The starting design is a 64-residue minibinder set against an ASCH domain-containing protein from Alphaproteobacteria.

Target: MADLPSTVSGPDLLRLADRVAACQIKALSIKQPWPNRIFHDGKDVENRDWPTKGRGWFIVHAGVSKSECCEAEAALPRGGVVGMARITDCVTEMDSDWFRGRYGFVLRDAFPLPLVACKGALGFFRLPPETCAAVANEIRARAAQAGGPRDG

Starting design: VSADKIYKLLKSGEEDDAEEVKKQLKLVVKYGSKEDKEALEKLKKEFDDNEMFKYILKIVEKEQ

Computed backbone of the complex, before any changes:
């Protein structure tokens, strides 16, 4: 029935939203269509030429570029935050058709959010406080849908 | 100067700009003026929590 993308509970989403609102979670810019693949097509790795020791949640930002999109993908959201994902490992080998980089950031529990427009940056970067608040509000809205807010 | 370009790429670039950052870092490390190298030291301080930048810089400095 529910095609929820993750095992993340409503209370865990609220705790994540609090961390995002406090600007404790960094973002990573990824060109479309790859965020779309992560959220909807089972893409379980982000390919990079640099490693990370970071683990846990990050904010998925979609860059403005259309350079890797076909015509059918022209309407995908760009130029802002499009969701969340969680890094569980950083590998140089992986049995996944999606892995093709020098390094792979292994992803779990990814979920999309409505677009929150903002500029990207290279590497993991911090969002302005007003953007952090907006993203946190979208996560809270999602938690209300997933967690059954009977106590609301 | 190349250091200013690196700063702008780091703050507003797309992921493809990482290769341009690497190219500019190579130029500063190998051919940079005293002013360029002083500016690079300021960049290192400002972006000391940027894993991508630190990794690329480490590679560039070792290749030189």
């Amino acid at each position: 029935m529910a095609d929820l993308p993750s095992t993340v509970s409503g209370p865990d989403l609220l705790r994540l939203a609090d961390r995002v609102a406090a600007c404790q979670i960094k973002a990573l810019s990824i060109k479309q269509p790859w965020p779309n693949r992560i959220f909807h097509d089972g893409k379980d790795v982000e390919n990079r030429d640099w490693p990370t020791k970071g683990r846990g949640w990050f904010i998925v930002h979609a860059g403005v570029s259309k350079s890797e999109c076909c015509e059918a993908e022209a309407a995908l959201p760009r130029g802002g935050v499009v969701g969340m994902a969680r890094i569980t490992d950083c590998v140089t080998e992986m049995d996944s058709d999606w892995f093709r980089g020098r390094y792979g950031f292994v992803l779990r529990d990814a979920f999309p959010l409505p677009l929150v427009a903002c500029k990207g940056a290279l590497g993991f970067f911090r969002l302005p406080p007003e953007t952090c608040a907006a993203v946190a509000n979208e996560i809270r809205a999602r938690a209300a849908q997933a967690g059954g807010p009977r106590d609301g | 100067v190349s250091a200013d370009k690196i700063y702008k790429l780091l703050k507003s670039g797309e992921e493809d700009d990482a290769e341009e950052v690497k190219k500019q870092l190579k130029l500063v490390v190998k051919y940079g003026s005293k002013e360029d190298k002083e500016a690079l030291e300021k960049l290192k301080k400002e972006f000391d929590d940027n894993e991508m930048f630190k990794y690329i810089l480490k590679i560039v400095e070792k290749e030189q």

The binder sits on the target along two stretches. In the first, running from helix 1 into helix 2, binder L10 and D17 rest against target L122, while binder E15 and D16 form salt bridges with target R48 and K31, respectively. In the second, binder D49 pairs with target K26 and R126, and helix 4 lays E51, M52 and Y55 along the target loop from W50 to K53. All structures and changes in binding here come from computation, not measurement.

Each mutant is made from and compared with the reference, meaning the best design so far.

## Mutant 1: E51L

Binder E51, in helix 4, lies against target T52 and hydrogen bonds to it and to the backbone of target K53. Relative to the reference, E51L is predicted to bind far worse.

No reliable bound arrangement emerges, so the new contacts are unknown. A leucine side chain cannot form hydrogen bonds, which suggests that this target loop needs a polar partner.

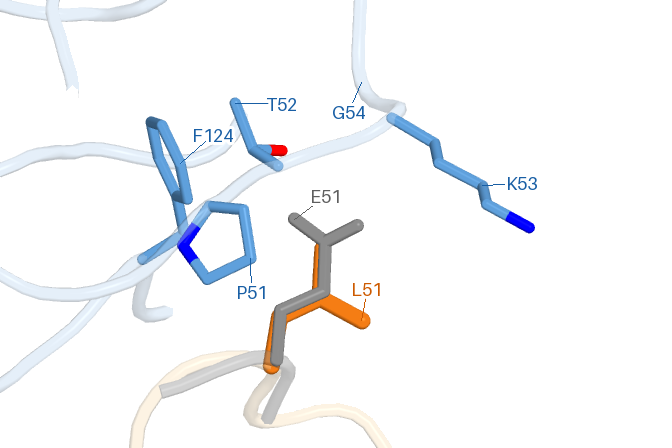
Binder E51L near target T52 and K53, with the old side chain in gray, the new one in orange and target residues in blue. These views use one predicted model apiece and draw its polar contacts as dashes; the text counts only contacts that most of the models share.

## Mutant 2: L10F+E51K

Binder L10 touches target L122 and shares a backbone hydrogen bond with it, while binder E51 engages target T52 and K53. With L10F+E51K, predicted binding goes down sharply.

Again the binder cannot be placed with confidence. Lysine reverses the charge and cannot accept hydrogen bonds as glutamate does, but the bulkier phenylalanine may also contribute.

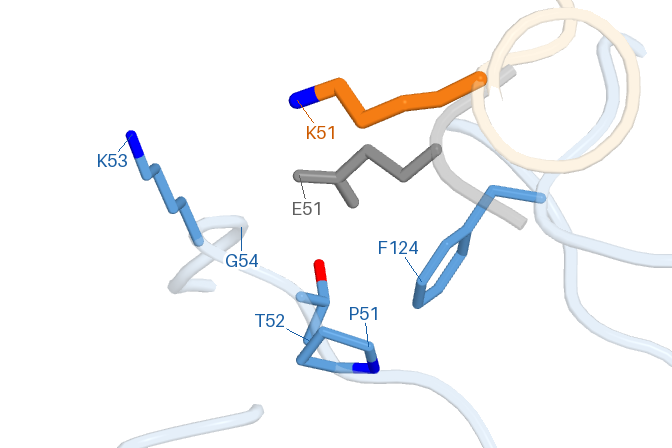
Binder E51K beside target P51, T52, K53 and G54.

## Mutant 3: Y55Q

Binder Y55, in helix 4, leans on target W50 and P51 and hydrogen bonds to target Y103. Set side by side, the Y55Q mutant and the reference are predicted to bind about the same, and the reference stays.

Q55 keeps only the contact with target P51, and binder D49 loses its salt bridge to target K26. Binder I56 now meets target W50, perhaps making up for the missing ring.

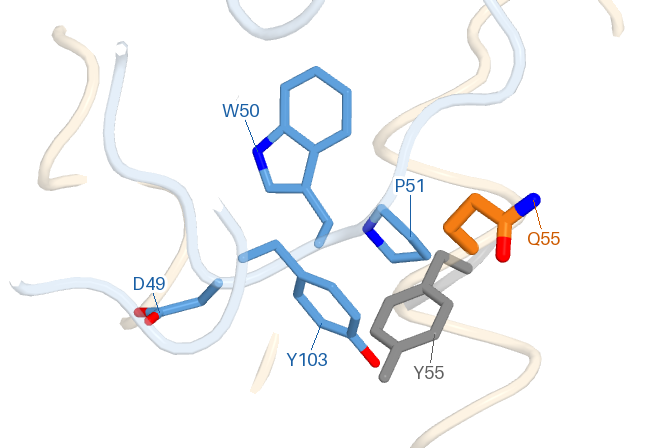
Binder Y55Q with target W50, P51 and Y103.

## Mutant 4: G13Q+E14L

In the loop after helix 1, binder G13 grazes target G120, A121 and L122, and binder E14 hydrogen bonds to the backbone of target V64. Altering the binder by G13Q+E14L loosens its modelled grip.

Both new side chains make only glancing contact. The bond to target V64 disappears, and binder E15 loses its packing and salt bridge with target R48. The loop may be shifting the start of helix 2, though neither replacement can be singled out.

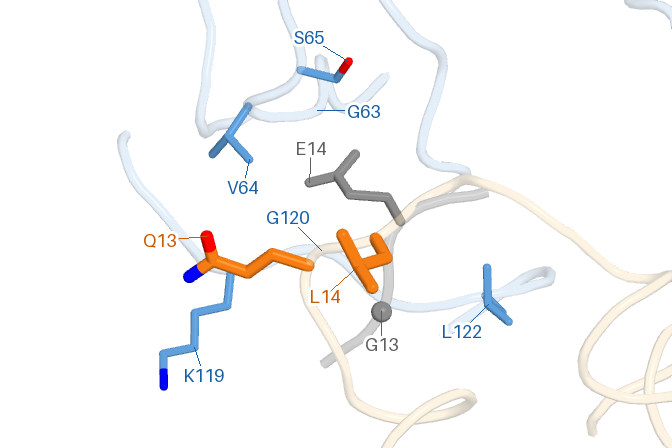
Binder G13Q+E14L near target V64, G120 and L122.

## Mutant 5: E14D+N50F

Binder loop residues E14 and N50 hydrogen bond to the target backbone at V64 and L122, respectively. Compared with the reference, E14D+N50F is expected to bind worse.

Both bonds are gone. F50 settles against target L122 and G123, but binder L10 loses its backbone bond to the former and binder M52 its contact with the latter. The ring may crowd this target loop, although its effect is not separated from that of E14D.

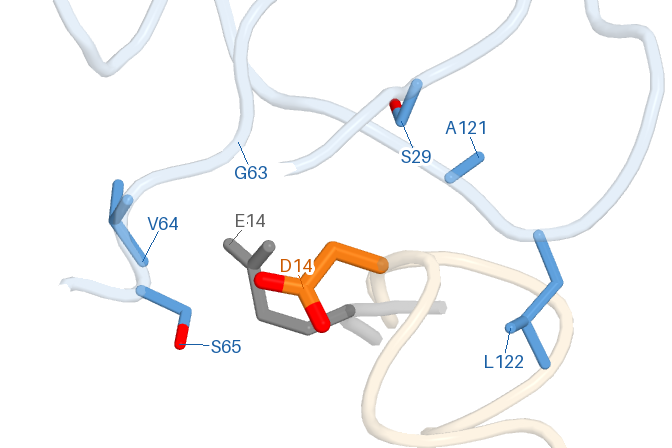
Binder E14D with target V64, A121 and L122.

## Mutant 6: Y55V

Valine replaces binder Y55, the partner of target W50, P51 and Y103. With Y55V, computed binding goes down.

The contacts resemble those with glutamine: V55 retains target P51, binder I56 reaches target W50, and binder D49 loses its salt bridge to target K26. One difference is that binder K22 now lies near the like-charged target R102. That repulsion, or the poor fit of beta-branched valine in a helix, could explain why the two outcomes differ.

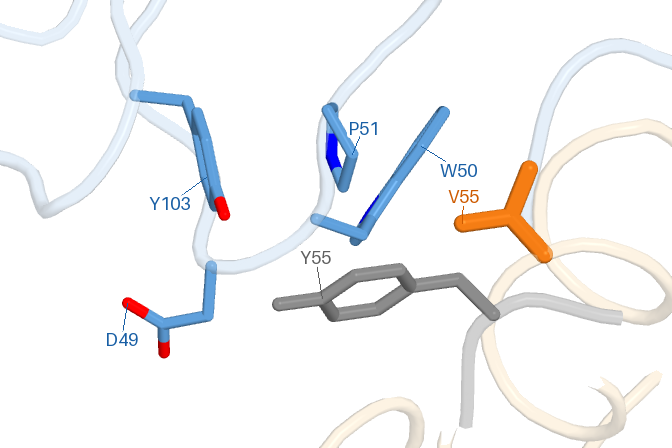
Binder Y55V beside target W50, P51 and Y103.

## Mutant 7: E14D+V21L

Binder E14 bonds to the backbone of target V64, and binder V21, in helix 2, only brushes target L122. Against the reference, the E14D+V21L mutant is predicted to bind tighter, and it becomes the new reference.

D14 gives up the bond and lightly touches target K31, S65 and L122, while L21 still only brushes target L122. These contacts do not explain the gain. Since E14D also appears in mutant 5, its accompanying replacement evidently matters, but neither is tested alone.

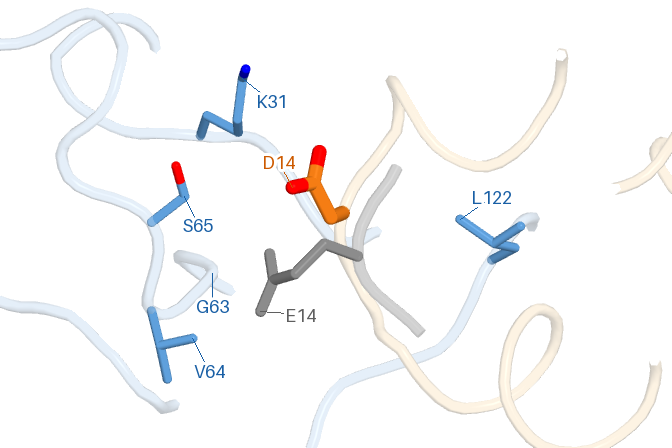
Binder E14D near target K31, V64, S65 and L122.

## Mutant 8: Y55F

Binder Y55 still contacts target W50 and P51 and hydrogen bonds to target Y103. Y55F removes its hydroxyl, leaving the predicted grip about as it was. The reference keeps tyrosine.

F55 loses the hydrogen bond but rests against target W50, P51 and Y103. The hydroxyl therefore seems dispensable.

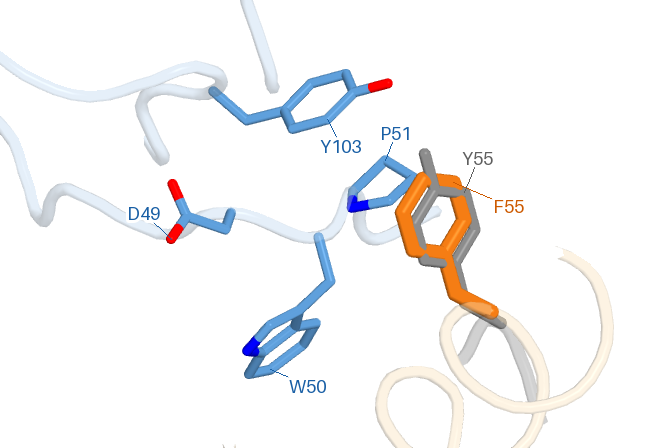
Binder Y55F among target W50, P51 and Y103.

## Mutant 9: S12R

Binder S12, in the loop after helix 1, makes faint contact with target A121 and L122. Relative to the reference, S12R is predicted to bind worse.

R12 merely skims target G120 and A121, and binder G13 gains a backbone hydrogen bond to target S29. The contacts give no clear cause, though a long cation with no acidic partner may be a poor match here.

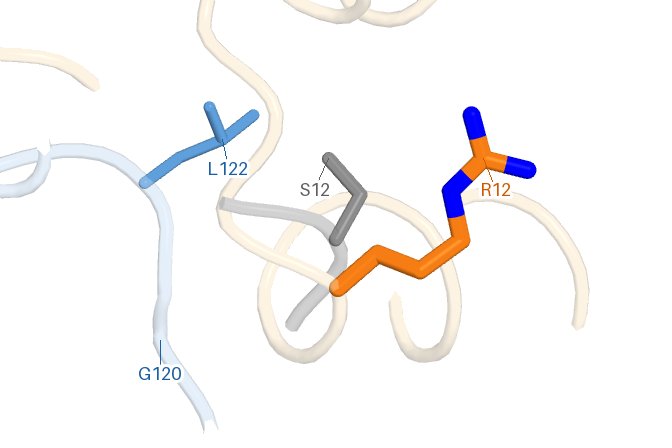
Binder S12R with target G120 and L122.

## Mutant 10: L10D+A18M

Binder L10, in helix 1, shares a backbone hydrogen bond with target L122, which binder A18 in helix 2 just reaches. Modelled binding falls with L10D+A18M.

D10 contacts target A121 and L122 and hydrogen bonds to the latter's backbone, while M18 meets target D49. Added contact need not help: a charge now sits beside nonpolar side chains, and a nonpolar side chain beside a charge. Either mismatch could be responsible.

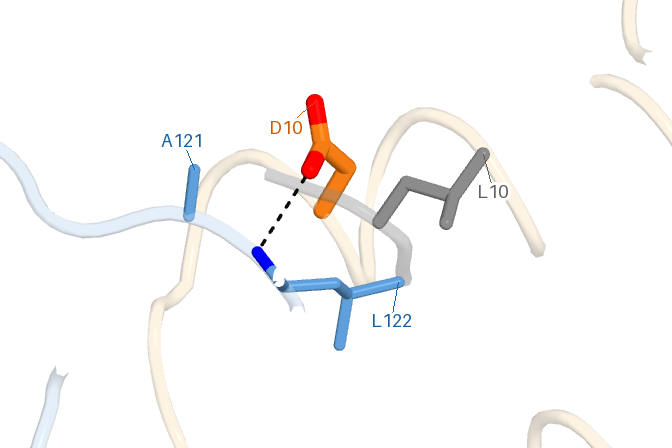
Binder L10D beside target A121 and L122.

## Mutant 11: D17V+Y55L

In this reference, binder D17 in helix 2 lightly touches target L122, and binder Y55 engages target W50, P51 and Y103. The D17V+Y55L mutant is predicted to bind far more weakly than the reference.

The bound arrangement is too uncertain to read. Losing the ring is an incomplete explanation, since glutamine is tolerated at binder position 55. The shape of leucine, the removal of an acid from helix 2, or both may matter.

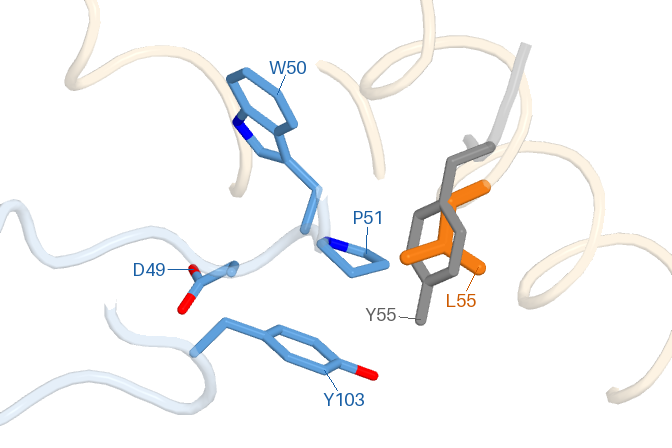
Binder Y55L near target W50, P51 and Y103.

## Mutant 12: E15W

Binder E15, in helix 2, lies against the basic target residues K31 and R48, close to the acidic target E46. The binder is altered by E15W, and its predicted hold loosens.

W15 only grazes target K31 and L122. Binder Y55 gains packing with target Y103, and binder D16 is no longer near the like-charged target E68, but these changes do not compensate. Glutamate likely suits the basic patch better than a bulky neutral ring does.

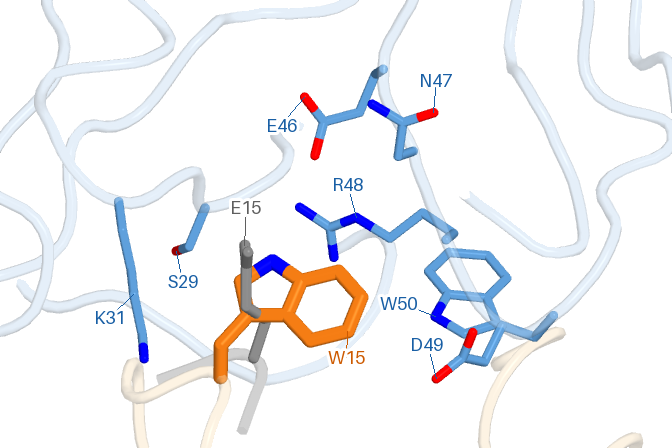
Binder E15W with target K31, E46 and R48.

## Mutant 13: L9Y+E20F

Binder L9, in helix 1, scarcely reaches target L122, and binder E20, in helix 2, has no lasting target partner. Relative to the reference, L9Y+E20F is expected to bind worse.

Y9 now rests on target L122, while F20 stays unengaged. Binder D14 gains a bond to the backbone of target V64, and binder D16 switches its salt bridge from target K31 to R48. That switch might be costly, but the contacts leave the cause unresolved.

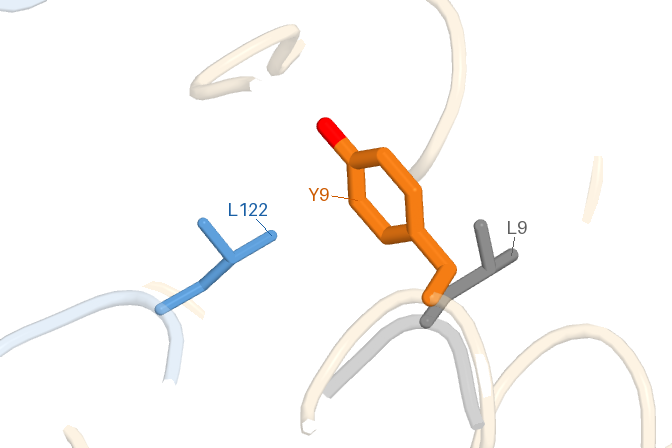
Binder L9Y beside target L122.

## Mutant 14: K11F

Binder K11, at the end of helix 1, skims target G120 and A121. With K11F, predicted binding goes up, and the replacement joins the reference.

F11 touches the same residues just as lightly, so the contacts do not account for the gain. Possibly a neutral ring suits this small, nonpolar stretch better than a flexible cation.

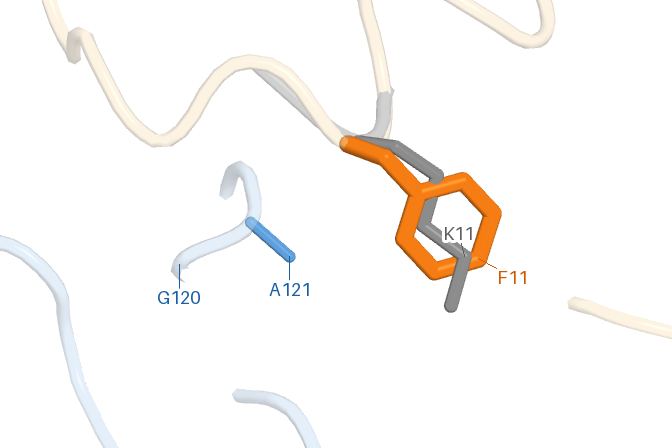
Binder K11F near target G120 and A121.

## Mutant 15: G13S

Binder G13 sits in loose contact with target S29, G63, G120, A121 and L122. Versus the reference, the G13S mutant is computed to bind tighter, and it is carried forward.

S13 hydrogen bonds to the backbone of target V64 and fits against target G120. Next door, binder S12 gains packing and a backbone hydrogen bond with target L122. A small polar side chain appears to fill the gap and steady the binder loop.

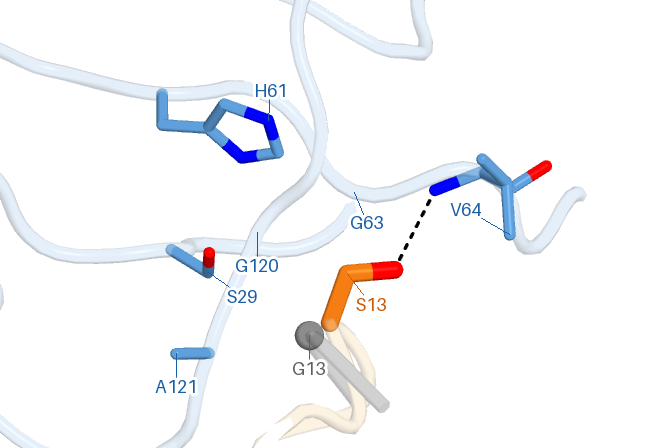
Binder G13S among target S29, G63, V64 and G120.

## Mutant 16: D49E

Binder D49, in the loop before helix 4, forms salt bridges with target K26 and R126, and its backbone hydrogen bonds to that same lysine. Relative to the reference, D49E is expected to bind about the same, so aspartate stays.

E49 keeps the backbone bond and the bridge to target R126 but loses the bridge to target K26. What remains seems sufficient.

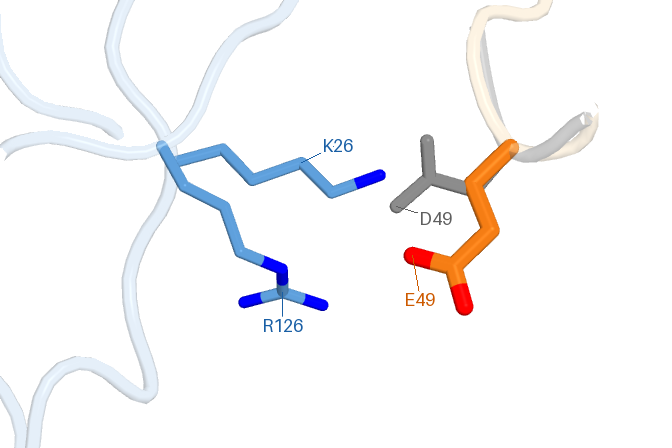
Binder D49E with target K26 and R126.

## The resulting design

The best design overall is mutant 15, which carries K11F+G13S+E14D+V21L. It is predicted to bind far better than the start, and its interface is modelled with confidence. In this complex, binder D14 forms a salt bridge with target K31, and binder L21 rests against target L122.

Final design: VSADKIYKLLFSSDEDDAEELKKQLKLVVKYGSKEDKEALEKLKKEFDDNEMFKYILKIVEKEQ

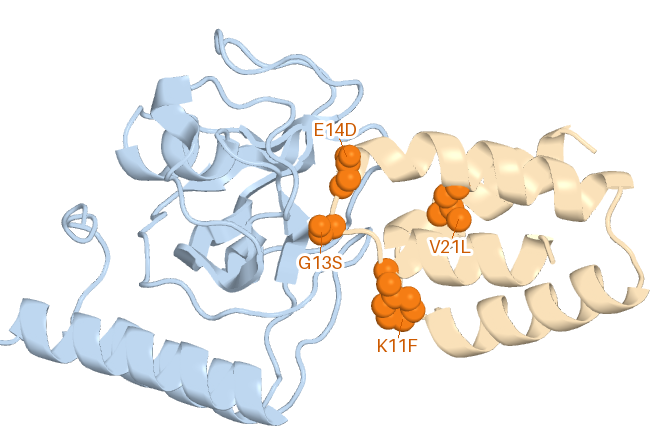
The whole final complex, with the target in pale blue, the binder in pale orange and the side chains that differ from the start as orange spheres.

## What this target wants

The predictions favor a binder that surrounds target L122, with hydrogen bonds to its backbone from binder L10, S12 and N50, and packing from binder S12, D17, L21 and M52. Nearby, they favor phenylalanine at binder position 11 and small polar side chains at 12 and 13.

They also favor acids at binder positions 14 to 16, facing target K31 and R48, and either acid at binder position 49, facing target K26 and R126. In helix 4, binder position 51 appears to need a hydrogen-bonding side chain such as glutamate, while 55 accepts tyrosine, phenylalanine or glutamine.

The single replacements to avoid are E51L above all, then Y55V, S12R and E15W. Predicted binding also suffers with L10F+E51K and D17V+Y55L, both severely, and with G13Q+E14L, E14D+N50F, L10D+A18M and L9Y+E20F, though those warnings apply to the pairs as a whole.